The target is tRNA1(Val) (adenine(37)-N6)-methyltransferase from Peptoniphilaceae.

Target sequence: MRRDYIPKNGMVIYQQKGLFAFSMDSVLLGAYAKPRGRTLDLGCGSGYLALMAAADADAVVALDREPEAAELVRKSAAANGIENIEAVTADLRDAAVGRFDVVLTNPPFFKDGIRNKAAKITAAKHLDDDMRWFFHAGRLTVPGGTVYGIVDIARFQDVIEDMNEGGLQLAHIRPVYWRGGEEARRLLFAAKKGGGRHLRMDRPLYIYEGTEYTREVAAYYGR

Starting minibinder: MYTKEELEIIRKALKFFYGDFSEEEVLEILNDDDAFYELRFAIDHLGRHDKELAKKALKVIYKYR

A model of the two together, with the target as the first chain:
Amino acid sequence: MRRDYIPKNGMVIYQQKGLFAFSMDSVLLGAYAKPRGRTLDLGCGSGYLALMAAADADAVVALDREPEAAELVRKSAAANGIENIEAVTADLRDAAVGRFDVVLTNPPFFKDGIRNKAAKITAAKHLDDDMRWFFHAGRLTVPGGTVYGIVDIARFQDVIEDMNEGGLQLAHIRPVYWRGGEEARRLLFAAKKGGGRHLRMDRPLYIYEGTEYTREVAAYYGR
Amino acid sequence: MYTKEELEIIRKALKFFYGDFSEEEVLEILNDDDAFYELRFAIDHLGRHDKELAKKALKVIYKYR
């Protein structure tokens, strides 16, 4: 277990040895989302989103299938003096945790990266483990509540189908680009439980200009 | 193309956050855009822990980009 910190606010975050505690995707989602009321960090991992949400939510539940995730979250919350985070080890498909005003989720199952290469996980194995993630995000959301997520654009058609089955309707999206002149790689989204069919798309988010963060992303990361 | 010294710099940077990688795995990471940009993010964070390694790693990853 390694102790690290969140650059934006200096909070302590613990991570499992050999795994990075948070990603650029987590930073972007944390800046995009608007936690309130009861907030769920669904598939919380090391708990970056839960830690960032704690100041704006009344209560945070950090849920992950892996018991090690709950231990990391509890240790991080204690180190920061945060008392409104509850870590829960459960399968999202049958978790008895109530329903939430806001659900935050950065599921690793829909993205490739260093972590997946280190674990030698393939896209086919990710699909076998993803049993209707956004359907269950919808099930866990109160009427009028909001799910905030970030996903690989390549998987977004499956995500739309899944969320619609869970009673979620997209309300807002923001495409994310590594650099100008390239295809979008990620999509930030907000989906409303029982929402209307009025979708808005925000201006592009560019992470890099040349080899440096854009001004916007530098502000989110805390540079 | 990359020297052994250059690949060892990247291997050390990856080890700080992720764990050990073979030289073949380092090359795979450098040649995959998602992994490359994940590494780029990690190198920036590394600069708060080991400024000199981060500077060297940044130079290496942009050698052919």
């Amino acid at each position: 277990m390694r102790r690290d910190y969140i650059p934006k606010n200096g909070m302590v975050i613990y991570q499992q040895k050999g795994l990075f505690a948070f990603s650029m995707d987590s930073v972007l989602l944390g800046a995009y989302a608007k936690p309130r009321g009861r907030t769920l960090d669904l598939g919380c991992g090391s708990g970056y989103l839960a830690l960032m949400a704690a100041a704006d939510a009344d209560a945070v539940v950090a849920l992950d299938r892996e018991p090690e995730a709950a231990e990391l979250v509890r240790k991080s919350a204690a180190a920061n003096g945060i008392e409104n985070i509850e870590a829960v080890t459960a399968d999202l498909r049958d978790a008895a945790v109530g329903r939430f005003d806001v659900v935050l989720t950065n599921p690793p199952f829909f993205k490739d990266g260093i972590r997946n290469k280190a674990a030698k996980i393939t896209a086919a194995k990710h699909l076998d483990d993803d049993m209707r993630w956004f359907f269950h995000a919808g099930r866990l959301t109160v009427p009028g509540g909001t799910v905030y997520g970030i996903v690989d654009i390549a998987r977004f058609q499956d995500v739309i189908e899944d969320m619609n089955e869970g009673g979620l309707q997209l309300a807002h999206i923001r495409p994310v680009y590594w650099r100008g002149g390239e295809e979008a790689r990620r999509l930030l989204f907000a989906a409303k439980k029982g929402g209307g069919r009025h979708l808005r798309m925000d201006r592009p988010l560019y992470i890099y200009e040349g080899t440096e963060y854009t001004r916007e992303v530098a502000a989110y990361y805390g540079r | 193309m990359y020297t052994k010294e250059e690949l060892e710099i990247i291997r050390k940077a990856l080890k700080f956050f992720y764990g050990d990688f073979s030289e073949e795995e380092v090359l795979e990471i450098l040649n995959d855009d998602d992994a490359f940009y994940e590494l780029r993010f990690a190198i920036d964070h590394l600069g708060r822990h080991d400024k000199e390694l981060a500077k060297k790693a940044l130079k290496v990853i942009y050698k052919y980009r």

All structures and binding effects here are model predictions, so experiments might show something different.

In round 1, the sequence containing F16Y is predicted to bind about as tightly as the start, which remains the working design. This helix 1 residue hydrogen bonds to target R2 through its backbone in both versions, which may be why an added hydroxyl matters little.

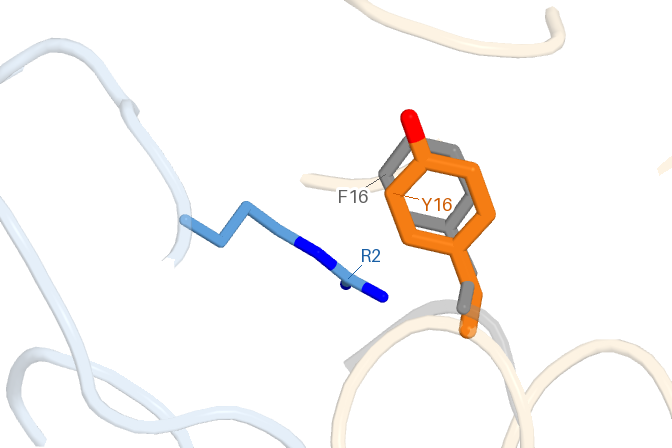
F16Y beside target R2, with the old side chain gray, the new one orange and target residues blue. Dashes in these pictures mark polar contacts in a single prediction; only those that persist from model to model count as bonds in the text.

In round 2, the binder bearing D44Y is expected to underperform the working design and is dropped. The helix 3 aspartate lies against target Y213 and Y221. Tyrosine keeps both and adds packing and a hydrogen bond with target R223, but neighboring binder H45 loses its hydrogen bond to target Y221, possibly outweighing the gain.

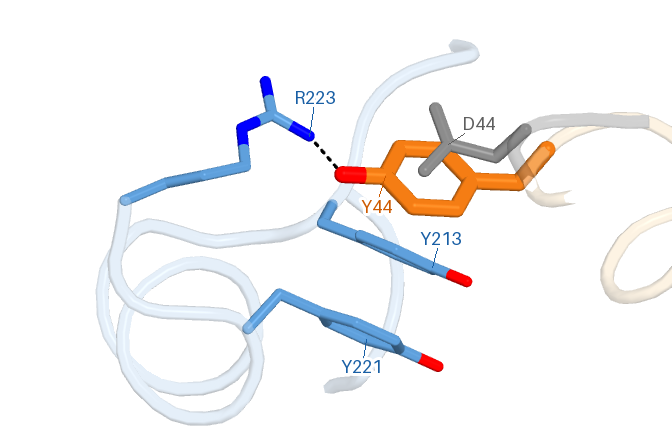
D44Y with target Y213, Y221 and R223.

For R40H in round 3, the model reports improved binding, and the substitution is kept. Like arginine, histidine at this helix 3 site rests on target Y208 and hydrogen bonds to the backbone of target T211. It also packs against T211, suggesting that a compact ring fits this loop better than a long, flexible chain.

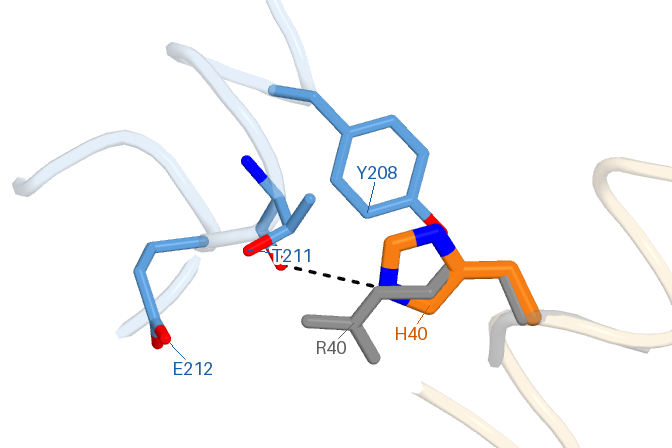
R40H with target Y208, T211 and E212.

Following Y37Q, E38Q and Y62S in round 4, the complex is predicted to be far less stable, so none is kept. On helix 3, binder position 37 loses its hydrogen bond to target R179, and position 38 its bond to the backbone of target I114. Binder S62, on helix 4, still meets target T211. The lost bonds may matter, but no single substitution can be blamed.

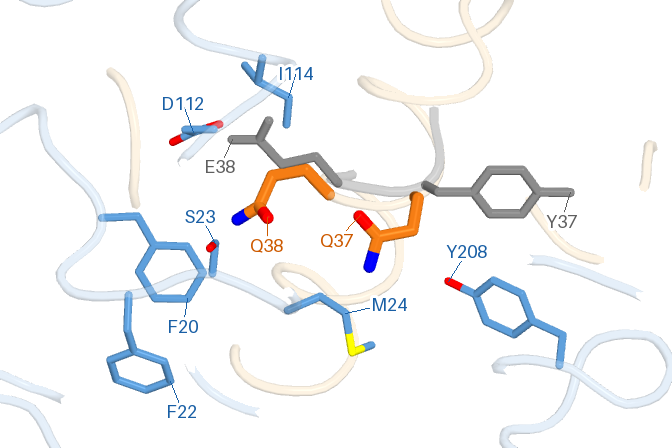
E38Q and Y37Q amid target residues including S23, M24, I114 and Y208.

In round 5, the sequence containing Y18L is computed to bind far more loosely and is set aside. Leucine keeps the helix 1 tyrosine's contacts with target F20 and I114, reaches target L19 and bonds through its backbone to target R115. Elsewhere, binder F41 leaves target V27 and binder H45 loses its hydrogen bond to target Y221, so the cost may arise along helix 3.

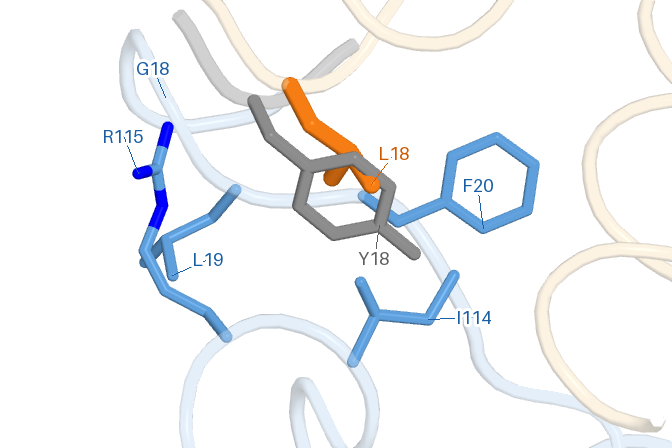
Y18L with target L19, F20, I114 and R115.

In round 6, the binder bearing D44Y, now alongside H40, is predicted to outperform the working design and replaces it. Aspartate here touches and hydrogen bonds to target Y213 alone, whereas tyrosine spreads across target Y213, Y221 and R223. Binder Y37 switches its hydrogen bond from target R179 to D25, and binder D33 gains a salt bridge to target R185. Only R40H distinguishes this sequence from round 2, so the ring's value appears to depend on its neighbor one helical turn away.

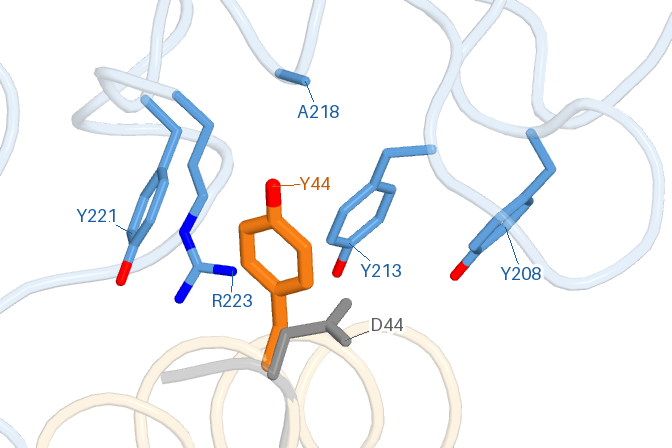
D44Y with target Y208, Y213, Y221 and R223.

Model output for A35L in round 7 shows greatly impaired binding, and alanine stays. The helix 3 alanine sits against target G113, while leucine also reaches target I114. Binder D34 loses its salt bridge to target R186 and binder Y37 its hydrogen bond to target D25, as though the extra bulk shifts the helix.

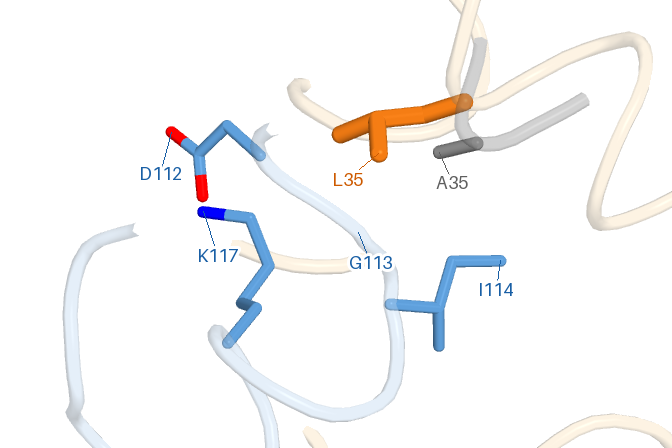
A35L with target D112, G113, I114 and K117.

Following F17I in round 8, the modelled complex is far less stable, and the substitution is discarded. The helix 1 phenylalanine lies against target F20 and shares a backbone hydrogen bond with target L19. A branched side chain may be a poor substitute for ring-to-ring packing, but the variant cannot be placed reliably enough to check.

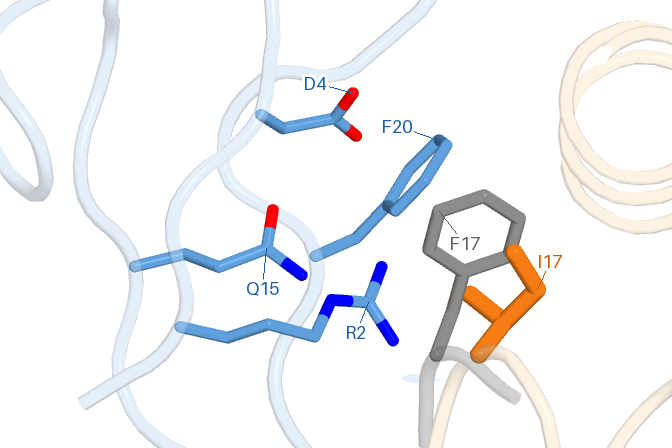
F17I with target R2, D4, Q15 and F20.

In round 9, the sequence containing Y18M is expected to bind much more loosely, so tyrosine remains. Methionine holds on to target I114 but loses target F20, and binder Y37 parts from target D25. Bridging the two hydrophobic residues may be useful, although round 5 shows it is not sufficient.

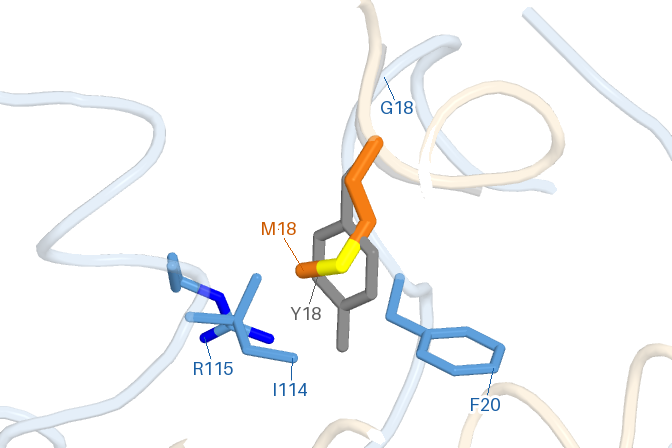
Y18M with target G18, F20, I114 and R115.

In round 10, the binder bearing Y18L, D34E and A35L is predicted to fall far short of the working design and is dropped. Binder L18 touches target I114 without F20. On helix 3, E34 keeps the salt bridge to target R186 and avoids the like charge of target D152, while binder L35 adds target I114 and K117. The bond from binder Y37 to target D25 disappears, as with A35L alone, though the individual costs remain uncertain.

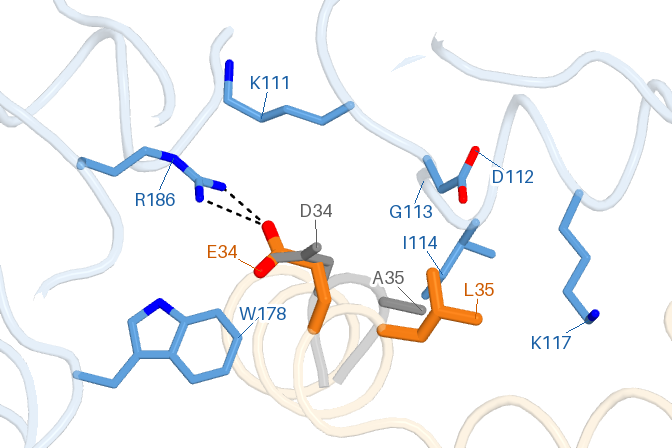
D34E and A35L near target G113, I114, K117 and R186.

For L39F in round 11, the model gives greatly impaired binding, and leucine is retained. This helix 3 leucine only grazes target I114, whereas phenylalanine settles against it. Binder A35 loses target G113, and binder Y37 loses target M24 and its hydrogen bond to target D25. The larger ring may gain its contact by displacing its neighbors.

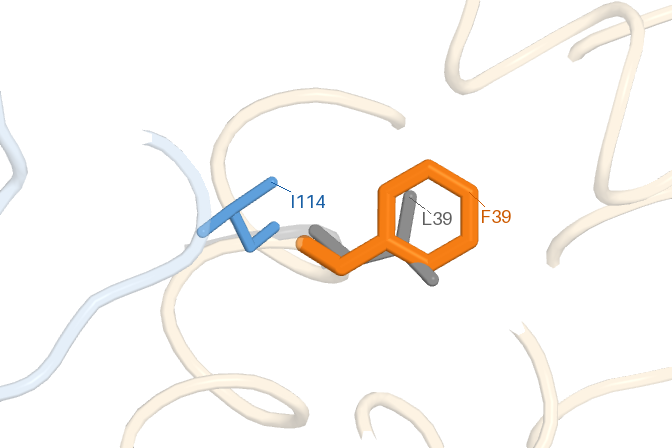
L39F beside target I114.

Following F41M in round 12, the complex is computed to be far less stable, leaving the working design unchanged. From helix 3, phenylalanine fills a largely hydrophobic pocket of target F20, F22, S23, M24, V27 and Y221. The variant has no dependable modelled arrangement, so poorer filling by the slimmer methionine is only an inference.

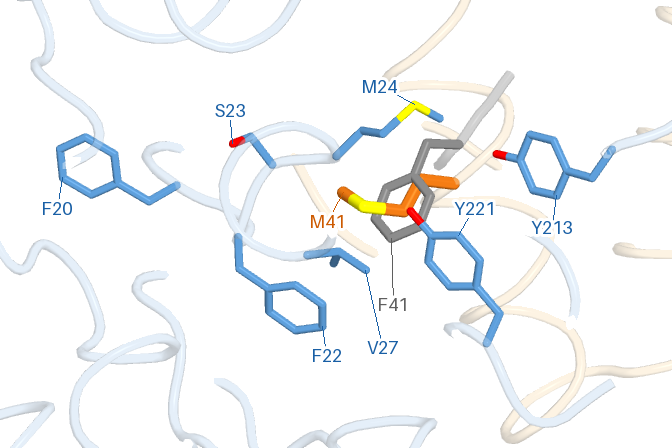
F41M among target F20, F22, S23, M24, V27 and Y221.

In round 13, the sequence containing D33F, Y37K and F41W, all on helix 3, is predicted to bind more loosely and is not kept. Binder F33 trades a salt bridge with target R185 for packing against it and target W178. Binder K37 gives up the bond to target D25 and brings a positive charge near target R186, which loses its salt bridge to binder D34. Tryptophan still occupies the pocket and reaches target V217. Poorer charge pairing is a plausible cause, but the effects are not separated.

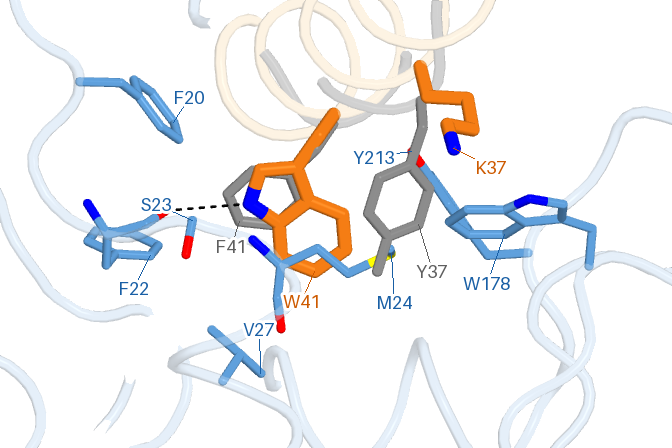
F41W and Y37K with target F20, F22, M24, V27, W178 and Y213.

In round 14, the binder bearing Y18M, D34E and A35E is expected to trail the working design by a wide margin and is discarded. Binder M18 keeps target F20 and I114, binder E34 still pairs with target R186, and binder E35 gains a salt bridge to target K117. These contacts do not explain the result, though binder Y37 again leaves target M24 and D25.

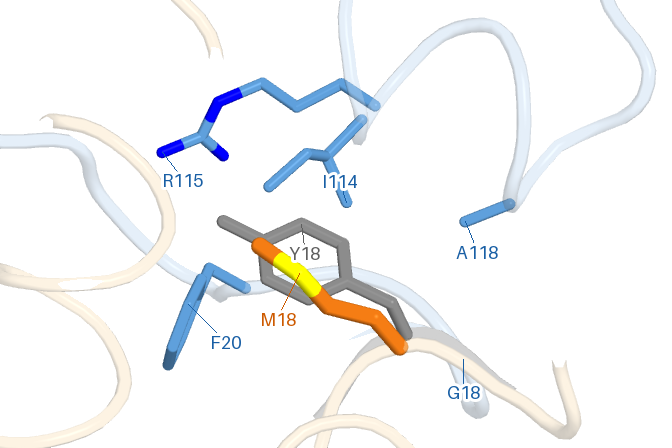
Y18M with target F20, I114, R115 and A118.

Model output for Y18L, E38K and F41M in round 15 indicates greatly impaired binding, and none is adopted. The set reverses the charge of a glutamate that hydrogen bonds to the backbone of target I114, and removes both the ring spanning target F20 and I114 and the ring in the pocket. The new contacts are too uncertain to read, but F41M already carries a large predicted cost alone.

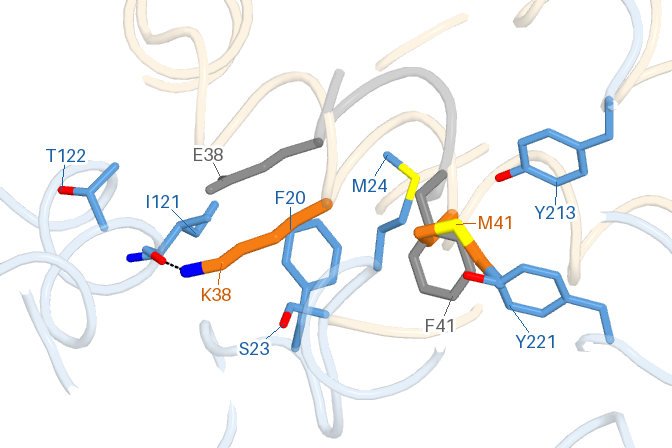
F41M and E38K with target F20, S23, M24, Y213 and Y221.

Following Y18L, R48F and H49Y in round 16, the complex is predicted to be more stable, and all three enter the working design. Binder L18 makes the same contacts as in round 5. On helix 3, F48 replaces arginine against target P7, and binder Y49 keeps histidine's hydrogen bond to target D4 while adding packing there. Binder F41 also gains packing against target Y213. Aromatic rings often sit well on proline, but no substitution can take sole credit, and leucine may be either helpful or merely tolerated here.

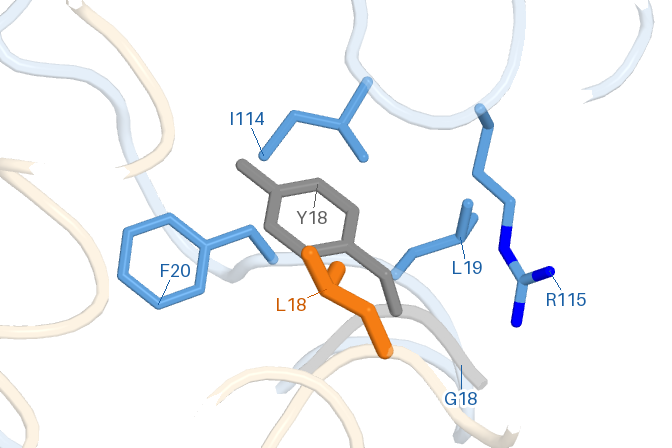
Y18L with target G18, L19, F20, I114 and R115.

In round 17, the sequence containing E24A is computed to bind with essentially unchanged tightness, and glutamate stays. Neither side chain at this helix 2 position makes lasting contact with the target, which probably explains the indifference.

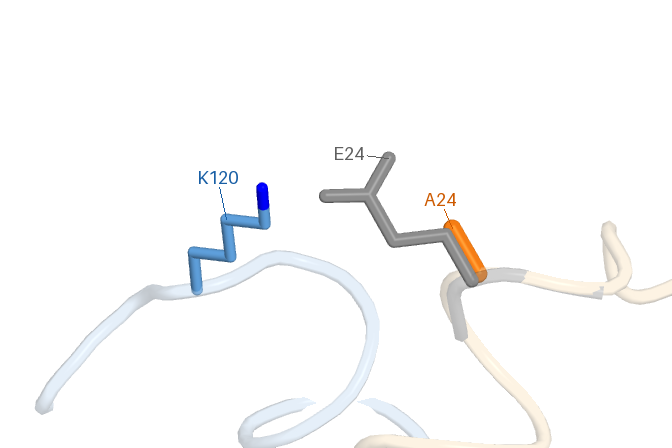
E24A with target K120.

The best design is that of round 16, carrying Y18L, R40H, D44Y, R48F and H49Y, and it is predicted to bind far better than the start.

Final sequence: MYTKEELEIIRKALKFFLGDFSEEEVLEILNDDDAFYELHFAIYHLGFYDKELAKKALKVIYKYR

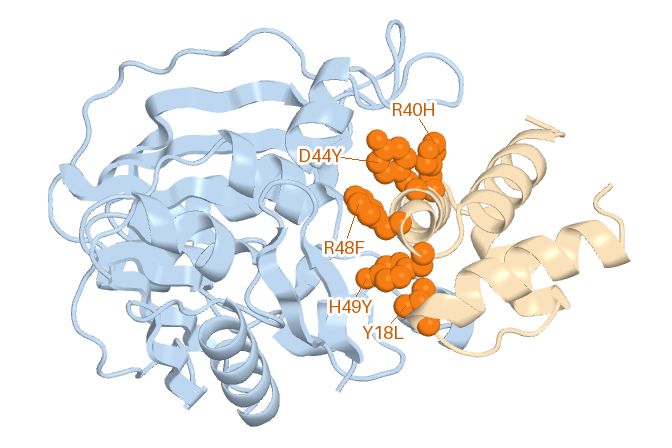
The final complex, with the target pale blue, the binder pale orange and side chains that differ from the start as orange spheres.

The predictions favor an interface built on binder helix 3, with aromatic F41 in the pocket between target F20, M24 and Y221, supported by F17 from helix 1. They favor histidine at 40 together with tyrosine at 44 against the target's Y208, Y213 and Y221. Binder L18, F48 and Y49 are supported only as a set, since every other attempt to replace Y18 fares far worse.

The favored polar contacts run from binder Y37 to target D25, from binder E38 to the backbone of target I114, and from binder H45 to target D4 and Y221, with acidic binder residues 33 and 34 facing target R185 and R186. The predictions argue against removing the rings at binder positions 17 and 41, against extra bulk at 35 or 39 and, less certainly, against a positive charge at 37. Above all, they favor judging a substitution in its current surroundings, because the same change can hurt in one design and help in another.